# Side-chain swaps in a minibinder against GTP-binding protein 2

Target, GTP-binding protein 2: MLRKGMVLVSPEMCPTVCWVFEAEIVLLFHATLCRRGVQVTVHVGNVRQTAVLEHIHGKDGLRTGEKAVVRFRFIKHPEYLKPGTKLLFREGMTKGIGHVCNLHGITTKKGNP

Starting design, a 67-residue minibinder: GKGKELFEIYKEVYAEEEPNMIRMAEEELESDEEYFRFNYYLFKMMAEQGDEKAKILFKKALEIKNQ

Modelled complex:
Amino acid sequence: MLRKGMVLVSPEMCPTVCWVFEAEIVLLFHATLCRRGVQVTVHVGNVRQTAVLEHIHGKDGLRTGEKAVVRFRFIKHPEYLKPGTKLLFREGMTKGIGHVCNLHGITTKKGNP
Amino acid sequence: GKGKELFEIYKEVYAEEEPNMIRMAEEELESDEEYFRFNYYLFKMMAEQGDEKAKILFKKALEIKNQ
């Protein structure tokens, strides 16, 4: 039984990390986020890493004060994130805040044995 | 200014809950307007998520914005 459900861990404790996550963000200043490929420094919890903005749901860019759900991909290494965690991101004149909505974690084989 | 004043209130109220966000804001934000917008949108977001303290702080931010 637990072989496929493996080790009993708490639901909020996962050995996997995520490269990709979705966040609801709002821009603080007059800036246009470039479309796919823009890199920004994301601060979330104790994590500080560059992420690529892969997708903006429903828009090609954002104006100041607009909210959107976006998908970020970390470029250096995956990170453990918790949904709901607040974040700040910055690149050049672009500054924004938000919170983690969804994690698109990469399932690893480590959880097997 | 008023943005920095709001940020000091944010720090006082959320020091235990959001130490990383406070640190990140102090590292990345520069002008009074940046601090005001940070607090305004952050309080709005937290209020929408049900944070009762943030609802009160958002009303304060709204009063400042409307002046």

The site lay mostly on strands of the target. Its nonpolar residues, including Val26, Leu28, Leu87, Leu88 and Ile97, were accompanied by His43, His99 and the basic Lys67, Lys86, Arg90 and Lys95. The binder met this surface mainly through helices 2 and 3. Nothing was measured, and all structures and effects on binding were computational predictions. Each mutant was made from and compared with the best design up to that point, called the working design.

## Ser31→Val

Ser31→Val was computed to be strongly unfavorable. Binder Ser31, in the loop between helices 2 and 3, had no steady contact with the target, yet the valine mutant could not be placed on the site with confidence. The contacts did not explain this, although a small polar residue may have helped the loop set the angle between the helices.

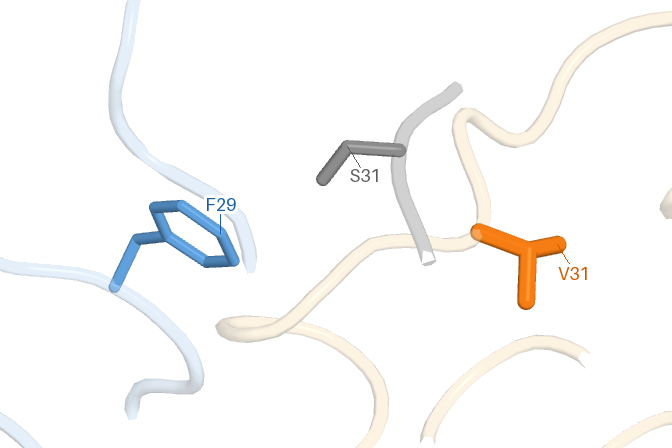
Ser31→Val overlaid on the working design's pose near target Phe29, with the old side chain in gray, the new one in orange and target residues in blue. These views use one predicted model apiece and draw its polar contacts as dashes; the description keeps to bonds found in a majority of the models.

## Met21→Ile

The computed effect of Met21→Ile was essentially neutral, and the swap was not kept. From helix 2, methionine lay against target Leu87, Leu88 and Ile97, whereas isoleucine met target Lys86 and Leu87. A differently shaped hydrophobic side chain apparently served about as well.

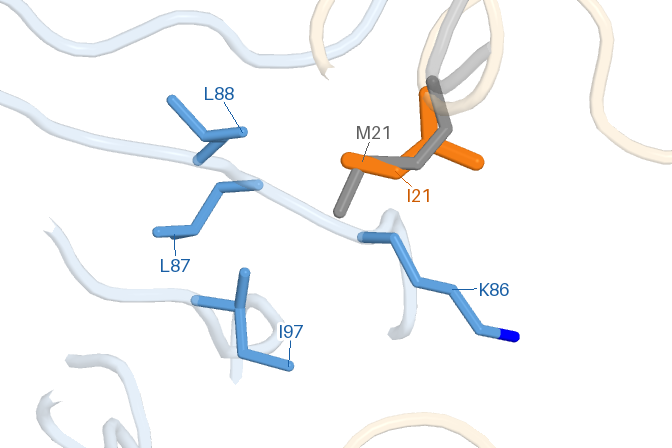
Met21→Ile with target Lys86, Leu87, Leu88 and Ile97.

## Glu34→Ser

In helix 3, Glu34→Ser was computed to be unfavorable. Glutamate had rested against target Phe29 and Lys95 and formed a salt bridge with the lysine, while serine only grazed Phe29. Binder Glu28 also lost its backbone hydrogen bond with target Lys95, and binder Met21 left target Leu88. A short, uncharged residue probably could not replace the charge pairing.

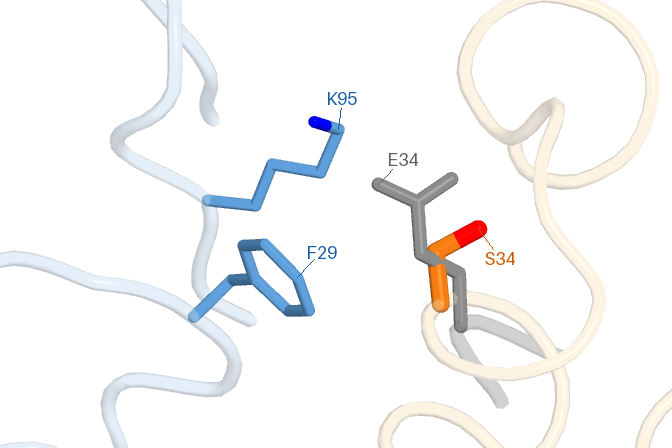
Glu34→Ser beside target Phe29 and Lys95.

## Arg37→His

Arg37→His made no appreciable computed difference, so arginine stayed. Both residues, on helix 3, hydrogen-bonded to the backbone of target Leu28 and lay against target Leu28 and Phe29. Binder Met21 lost its contact with target Leu88 at no evident cost. The hydrogen bond seemed to matter more here than a full positive charge.

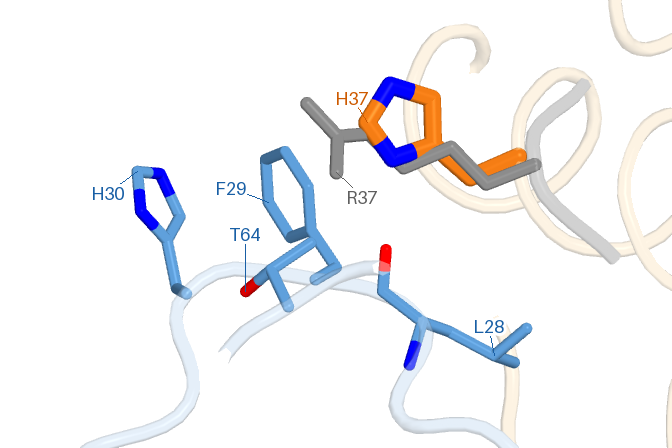
Arg37→His with target Leu28, Phe29, His30 and Thr64.

## Ala25→Glu

A large unfavorable effect was computed for Ala25→Glu. Alanine, on helix 2, had only brushed target Leu88, and glutamate found no lasting partner. Binder Met21 came away from target Leu88 and Ile97, and binder Tyr41 from target Gly65, although binder Met45 gained target Ile97. The longer, charged side chain may have disturbed the packing around it.

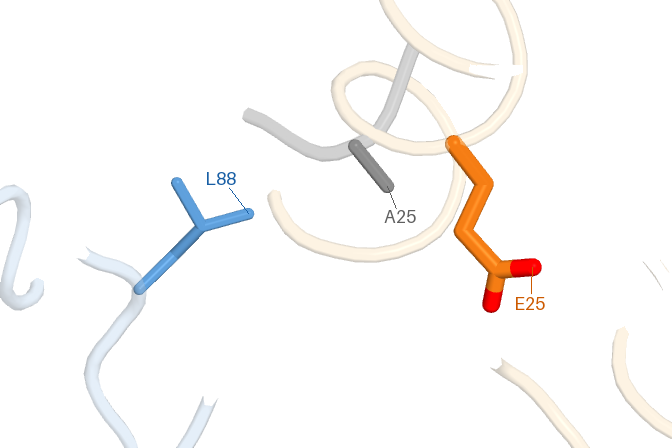
Ala25→Glu next to target Leu88.

## Glu18→Thr

The loop swap Glu18→Thr was computed to be unfavorable. Glutamate had lain along target Lys86 and formed a salt bridge with it, but threonine scarcely reached that residue. The contact between binder Met21 and target Leu88 was also lost. Removal of the complementary charge was the likely cause.

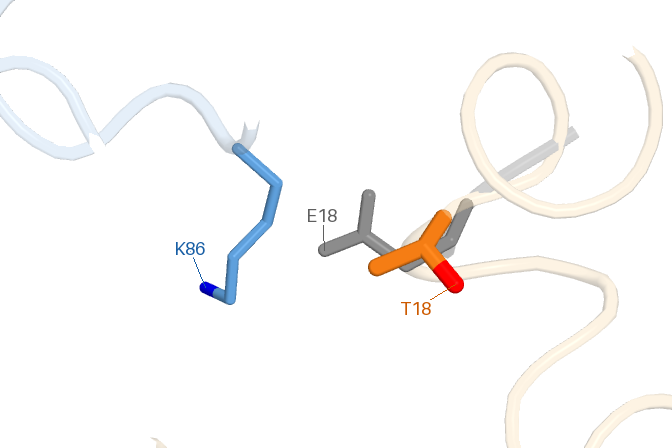
Glu18→Thr beside target Lys86.

## Ser31→Tyr

Ser31→Tyr was computed to be highly unfavorable. Serine had no persistent target contact to lose, but with tyrosine no reliable binding arrangement emerged. Since both a branched and an aromatic replacement had this effect, the loop may have depended on the small size or local hydrogen bonding of serine.

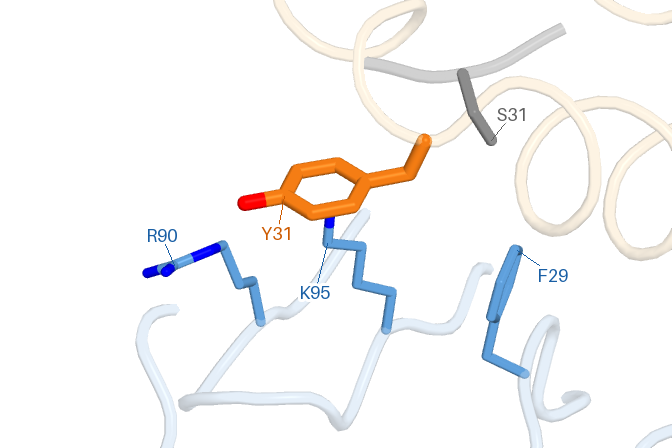
Ser31→Tyr overlaid on the working design's pose, with target Phe29, Arg90 and Lys95.

## Met21→Asp

For Met21→Asp, the computed outcome was strongly unfavorable. Aspartate touched only target Lys86, giving up methionine's contacts with target Leu87, Leu88 and Ile97. Binder Gln49 lost its hydrogen bond to target His99, while binder Arg23 gained one to the backbone of target Gly45. Given that isoleucine was tolerated, the penalty probably came from placing a short, charged group against a nonpolar patch.

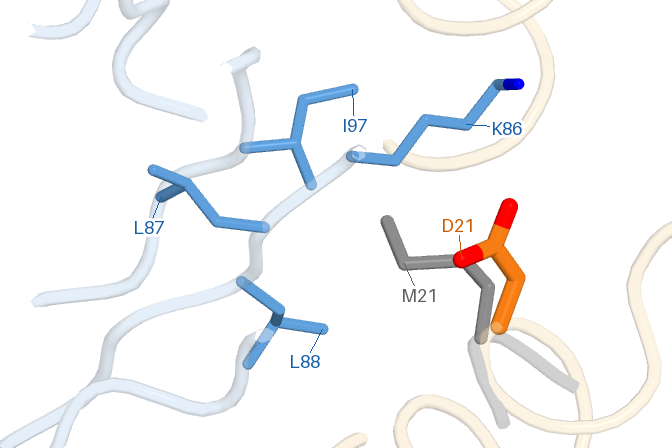
Met21→Asp with target Lys86, Leu87, Leu88 and Ile97.

## Met46→Asp

Met46→Asp was computed to be favorable, and this mutant became the working design. Methionine, on helix 3, had simply leaned on target Lys86, whereas aspartate formed a salt bridge with it. Binder Arg23 gained a hydrogen bond to the backbone of target Gly45. The new charge pair presumably outweighed the packing lost between binder Met21 and target Leu88, and between binder Glu34 and Arg37 and target Phe29.

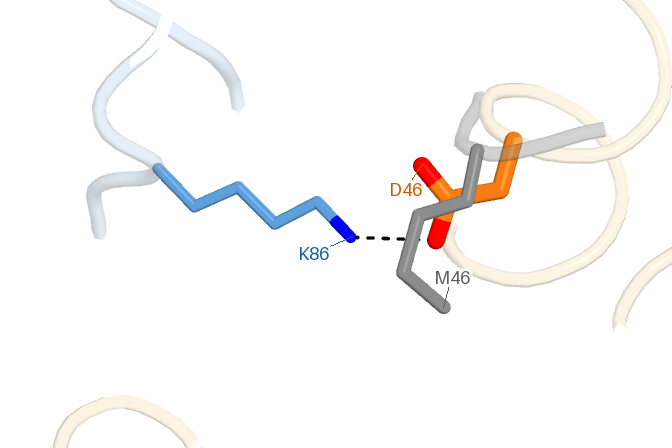
Met46→Asp beside target Lys86.

## Arg37→Ile

Made in the design carrying Asp46, Arg37→Ile was computed to be unfavorable. Isoleucine kept contact with target Leu28 and added target Phe29, but its side chain could not hydrogen-bond to the Leu28 backbone. Binder Glu34 shifted its packing from target Lys95 to Phe29, binder Glu28 lost packing against target His43, and binder Arg23 lost its bond to target Gly45. Together with the neutral histidine swap, this suggested a need for a hydrogen-bond donor.

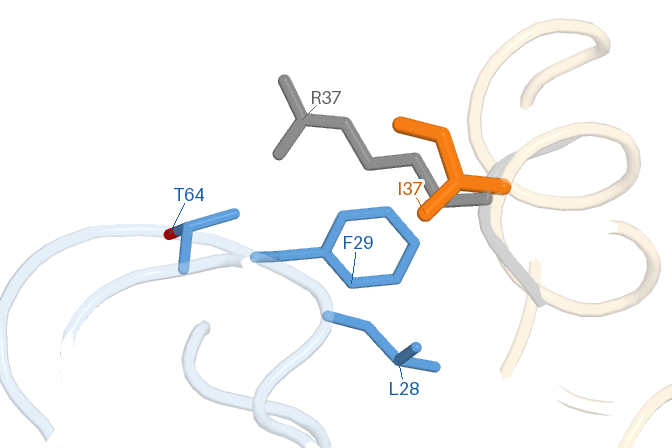
Arg37→Ile with target Leu28, Phe29 and Thr64.

## Gln49→Glu

An unfavorable effect was computed for Gln49→Glu. In the working design this helix 3 glutamine made only glancing contact with target His99. Glutamate brought a negative charge close to target Glu24, and binder Glu18 no longer packed against target Lys86. Repulsion between the like charges was a plausible explanation, despite the many basic residues elsewhere in the site.

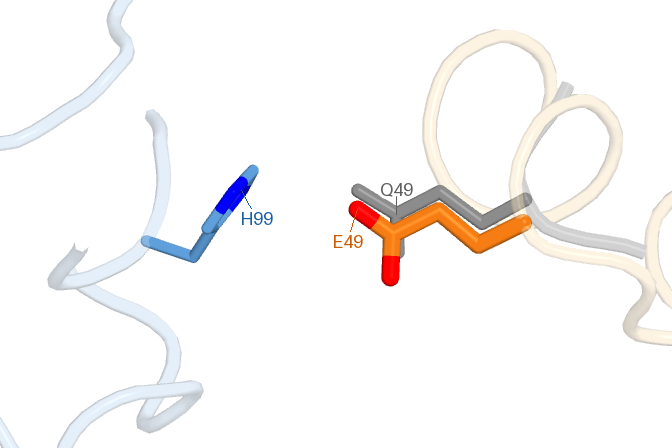
Gln49→Glu next to target His99.

## Ala25→Met

Ala25→Met was computed to be markedly unfavorable. Alanine's light touch on target Leu88 disappeared, and methionine made no stable target contact. Binder Arg37 and Phe38 gained target Phe29, with Phe38 also reaching target Lys95, but binder Glu28 lost its backbone hydrogen bond with Lys95 and binder Tyr41 left target Gly65. As glutamate had fared similarly, size rather than charge appeared to be the problem.

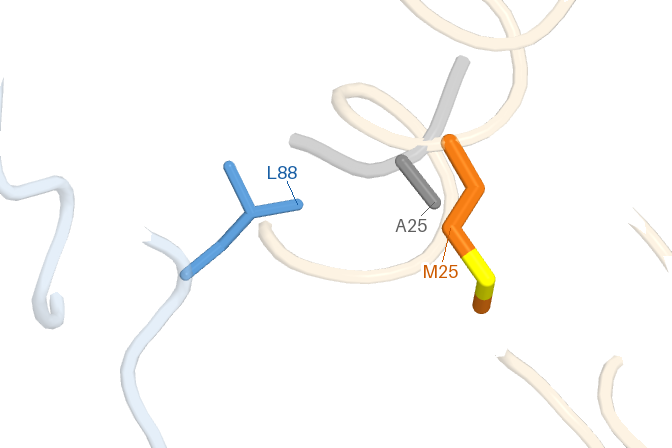
Ala25→Met next to target Leu88.

## Leu42→Trp

The computed result of Leu42→Trp was strongly unfavorable. Tryptophan, on helix 3, retained leucine's contacts with target Lys86 and Ile97 and added target Gly98. Binder Met21, Glu34 and Met45 also gained packing, while the bond from binder Arg23 to target Gly45 was lost. These changes did not account for so large a penalty, though the bulky ring may have strained the interface.

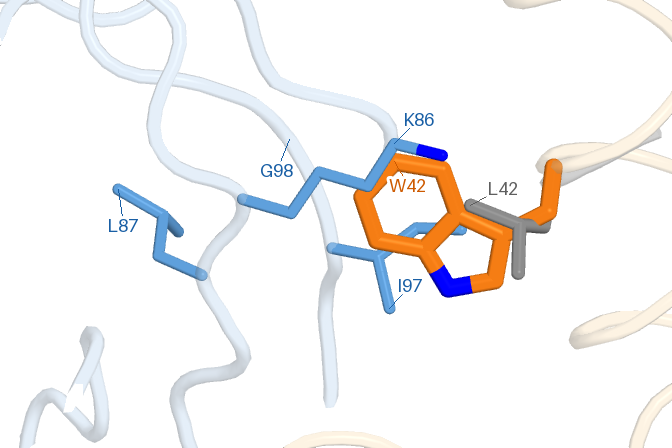
Leu42→Trp with target Lys86, Leu87, Ile97 and Gly98.

## Leu42→Ser

Leu42→Ser was computed to be unfavorable. Where leucine had sat against target Lys86 and Ile97, serine only skimmed Ile97. The small polar residue probably left nonpolar surface uncovered, and the two swaps together pointed to a medium-sized hydrophobic side chain as the best fit.

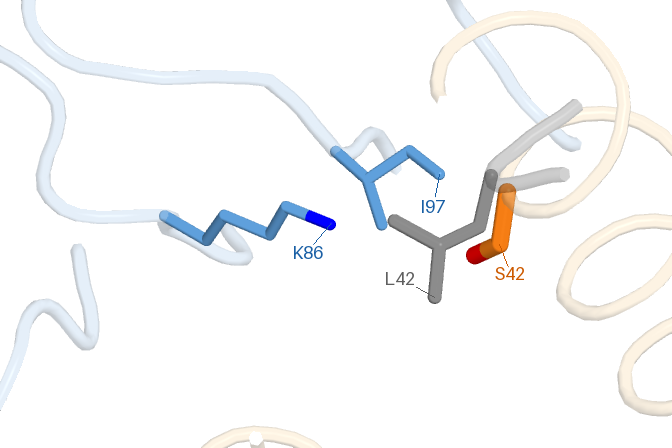
Leu42→Ser beside target Lys86 and Ile97.

## Met24→Ala

A favorable effect was computed for Met24→Ala, which joined Asp46 in the working design. Methionine, on helix 2, had contacted only target His43, while alanine met both His43 and target Leu88. Binder Met21 regained Leu88, and binder Glu27 came to rest against target His43 and Arg48. Trimming the side chain may have let the helix settle closer to the target strands.

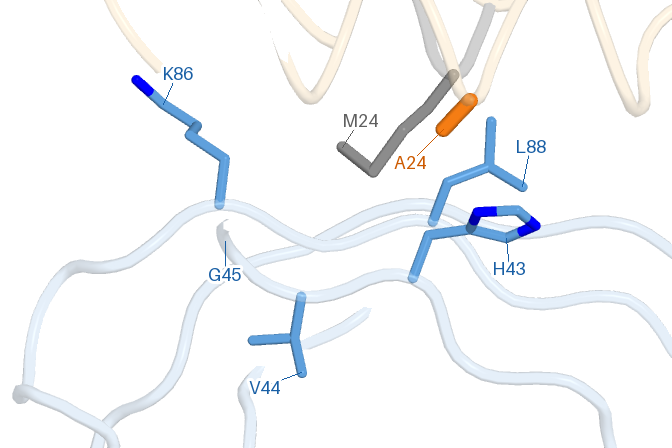
Met24→Ala with target His43, Val44, Gly45, Lys86 and Leu88.

## Glu18→Lys

The charge reversal Glu18→Lys was computed to be unfavorable. The salt bridge from this loop to target Lys86 gave way to neighboring positive charges, and binder Met21 lost target Leu88. Like the threonine mutant, this suggested that the position benefited from an acidic side chain.

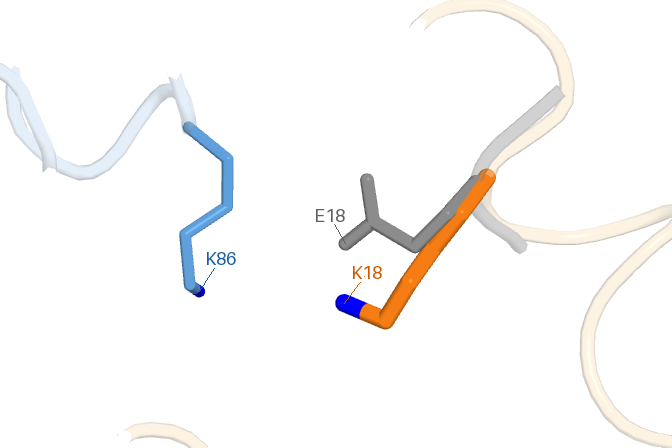
Glu18→Lys beside target Lys86.

## Met24→Ala/Met46→Asp

The best design overall carried Met24→Ala/Met46→Asp and was computed to be far more favorable than the starting design, with a confidently predicted interface.

Final sequence: GKGKELFEIYKEVYAEEEPNMIRAAEEELESDEEYFRFNYYLFKMDAEQGDEKAKILFKKALEIKNQ

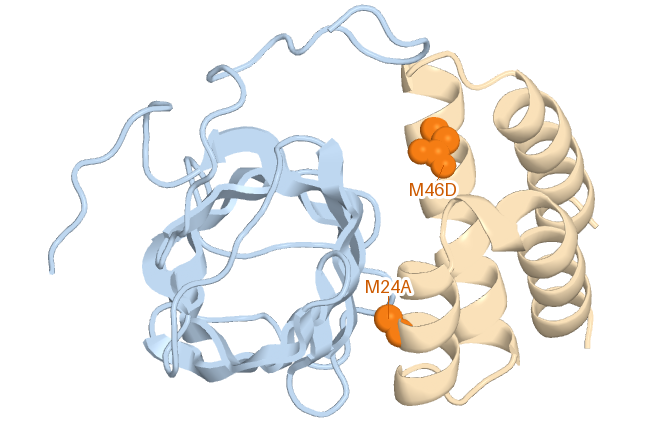
The whole final complex, with the target in pale blue, the binder in pale orange and the changed side chains, Ala24 and Asp46, as orange spheres.

## What the target wanted from a binder

The predictions favored a closely fitted nonpolar center. Binder Met21, Ala24, Phe38, Leu42 and Met45 covered the surface around target Leu88 and Ile97, and binder Tyr41 lay over target Val26 and Leu28. In the binder, position 21 accepted methionine or isoleucine, position 42 did best with leucine, and positions 24 and 25 with alanine. Position 37 was best served by a hydrogen-bond donor to the backbone of target Leu28, either arginine or histidine.

Around that center, the predictions favored acidic side chains facing basic ones. Binder Glu18 and Asp46 paired with target Lys86, binder Glu30 and Glu34 with target Lys95, binder Glu27 with target Arg48, and binder Glu48 with target Lys67. Binder Glu28 engaged target Arg90 and His43. Of these binder positions, only 18, 34 and 46 were varied, so the roles of the others, like those of Phe38, Tyr41 and Met45, were inferred from modelled contacts alone.

The predictions disfavored aspartate at binder position 21, an acid at 49 near target Glu24, and loss of the acid at binder position 18 or 34. They also argued against enlarging binder Ala25 or Ser31, although neither made much contact with the target, and against making binder Leu42 either much bulkier or small and polar.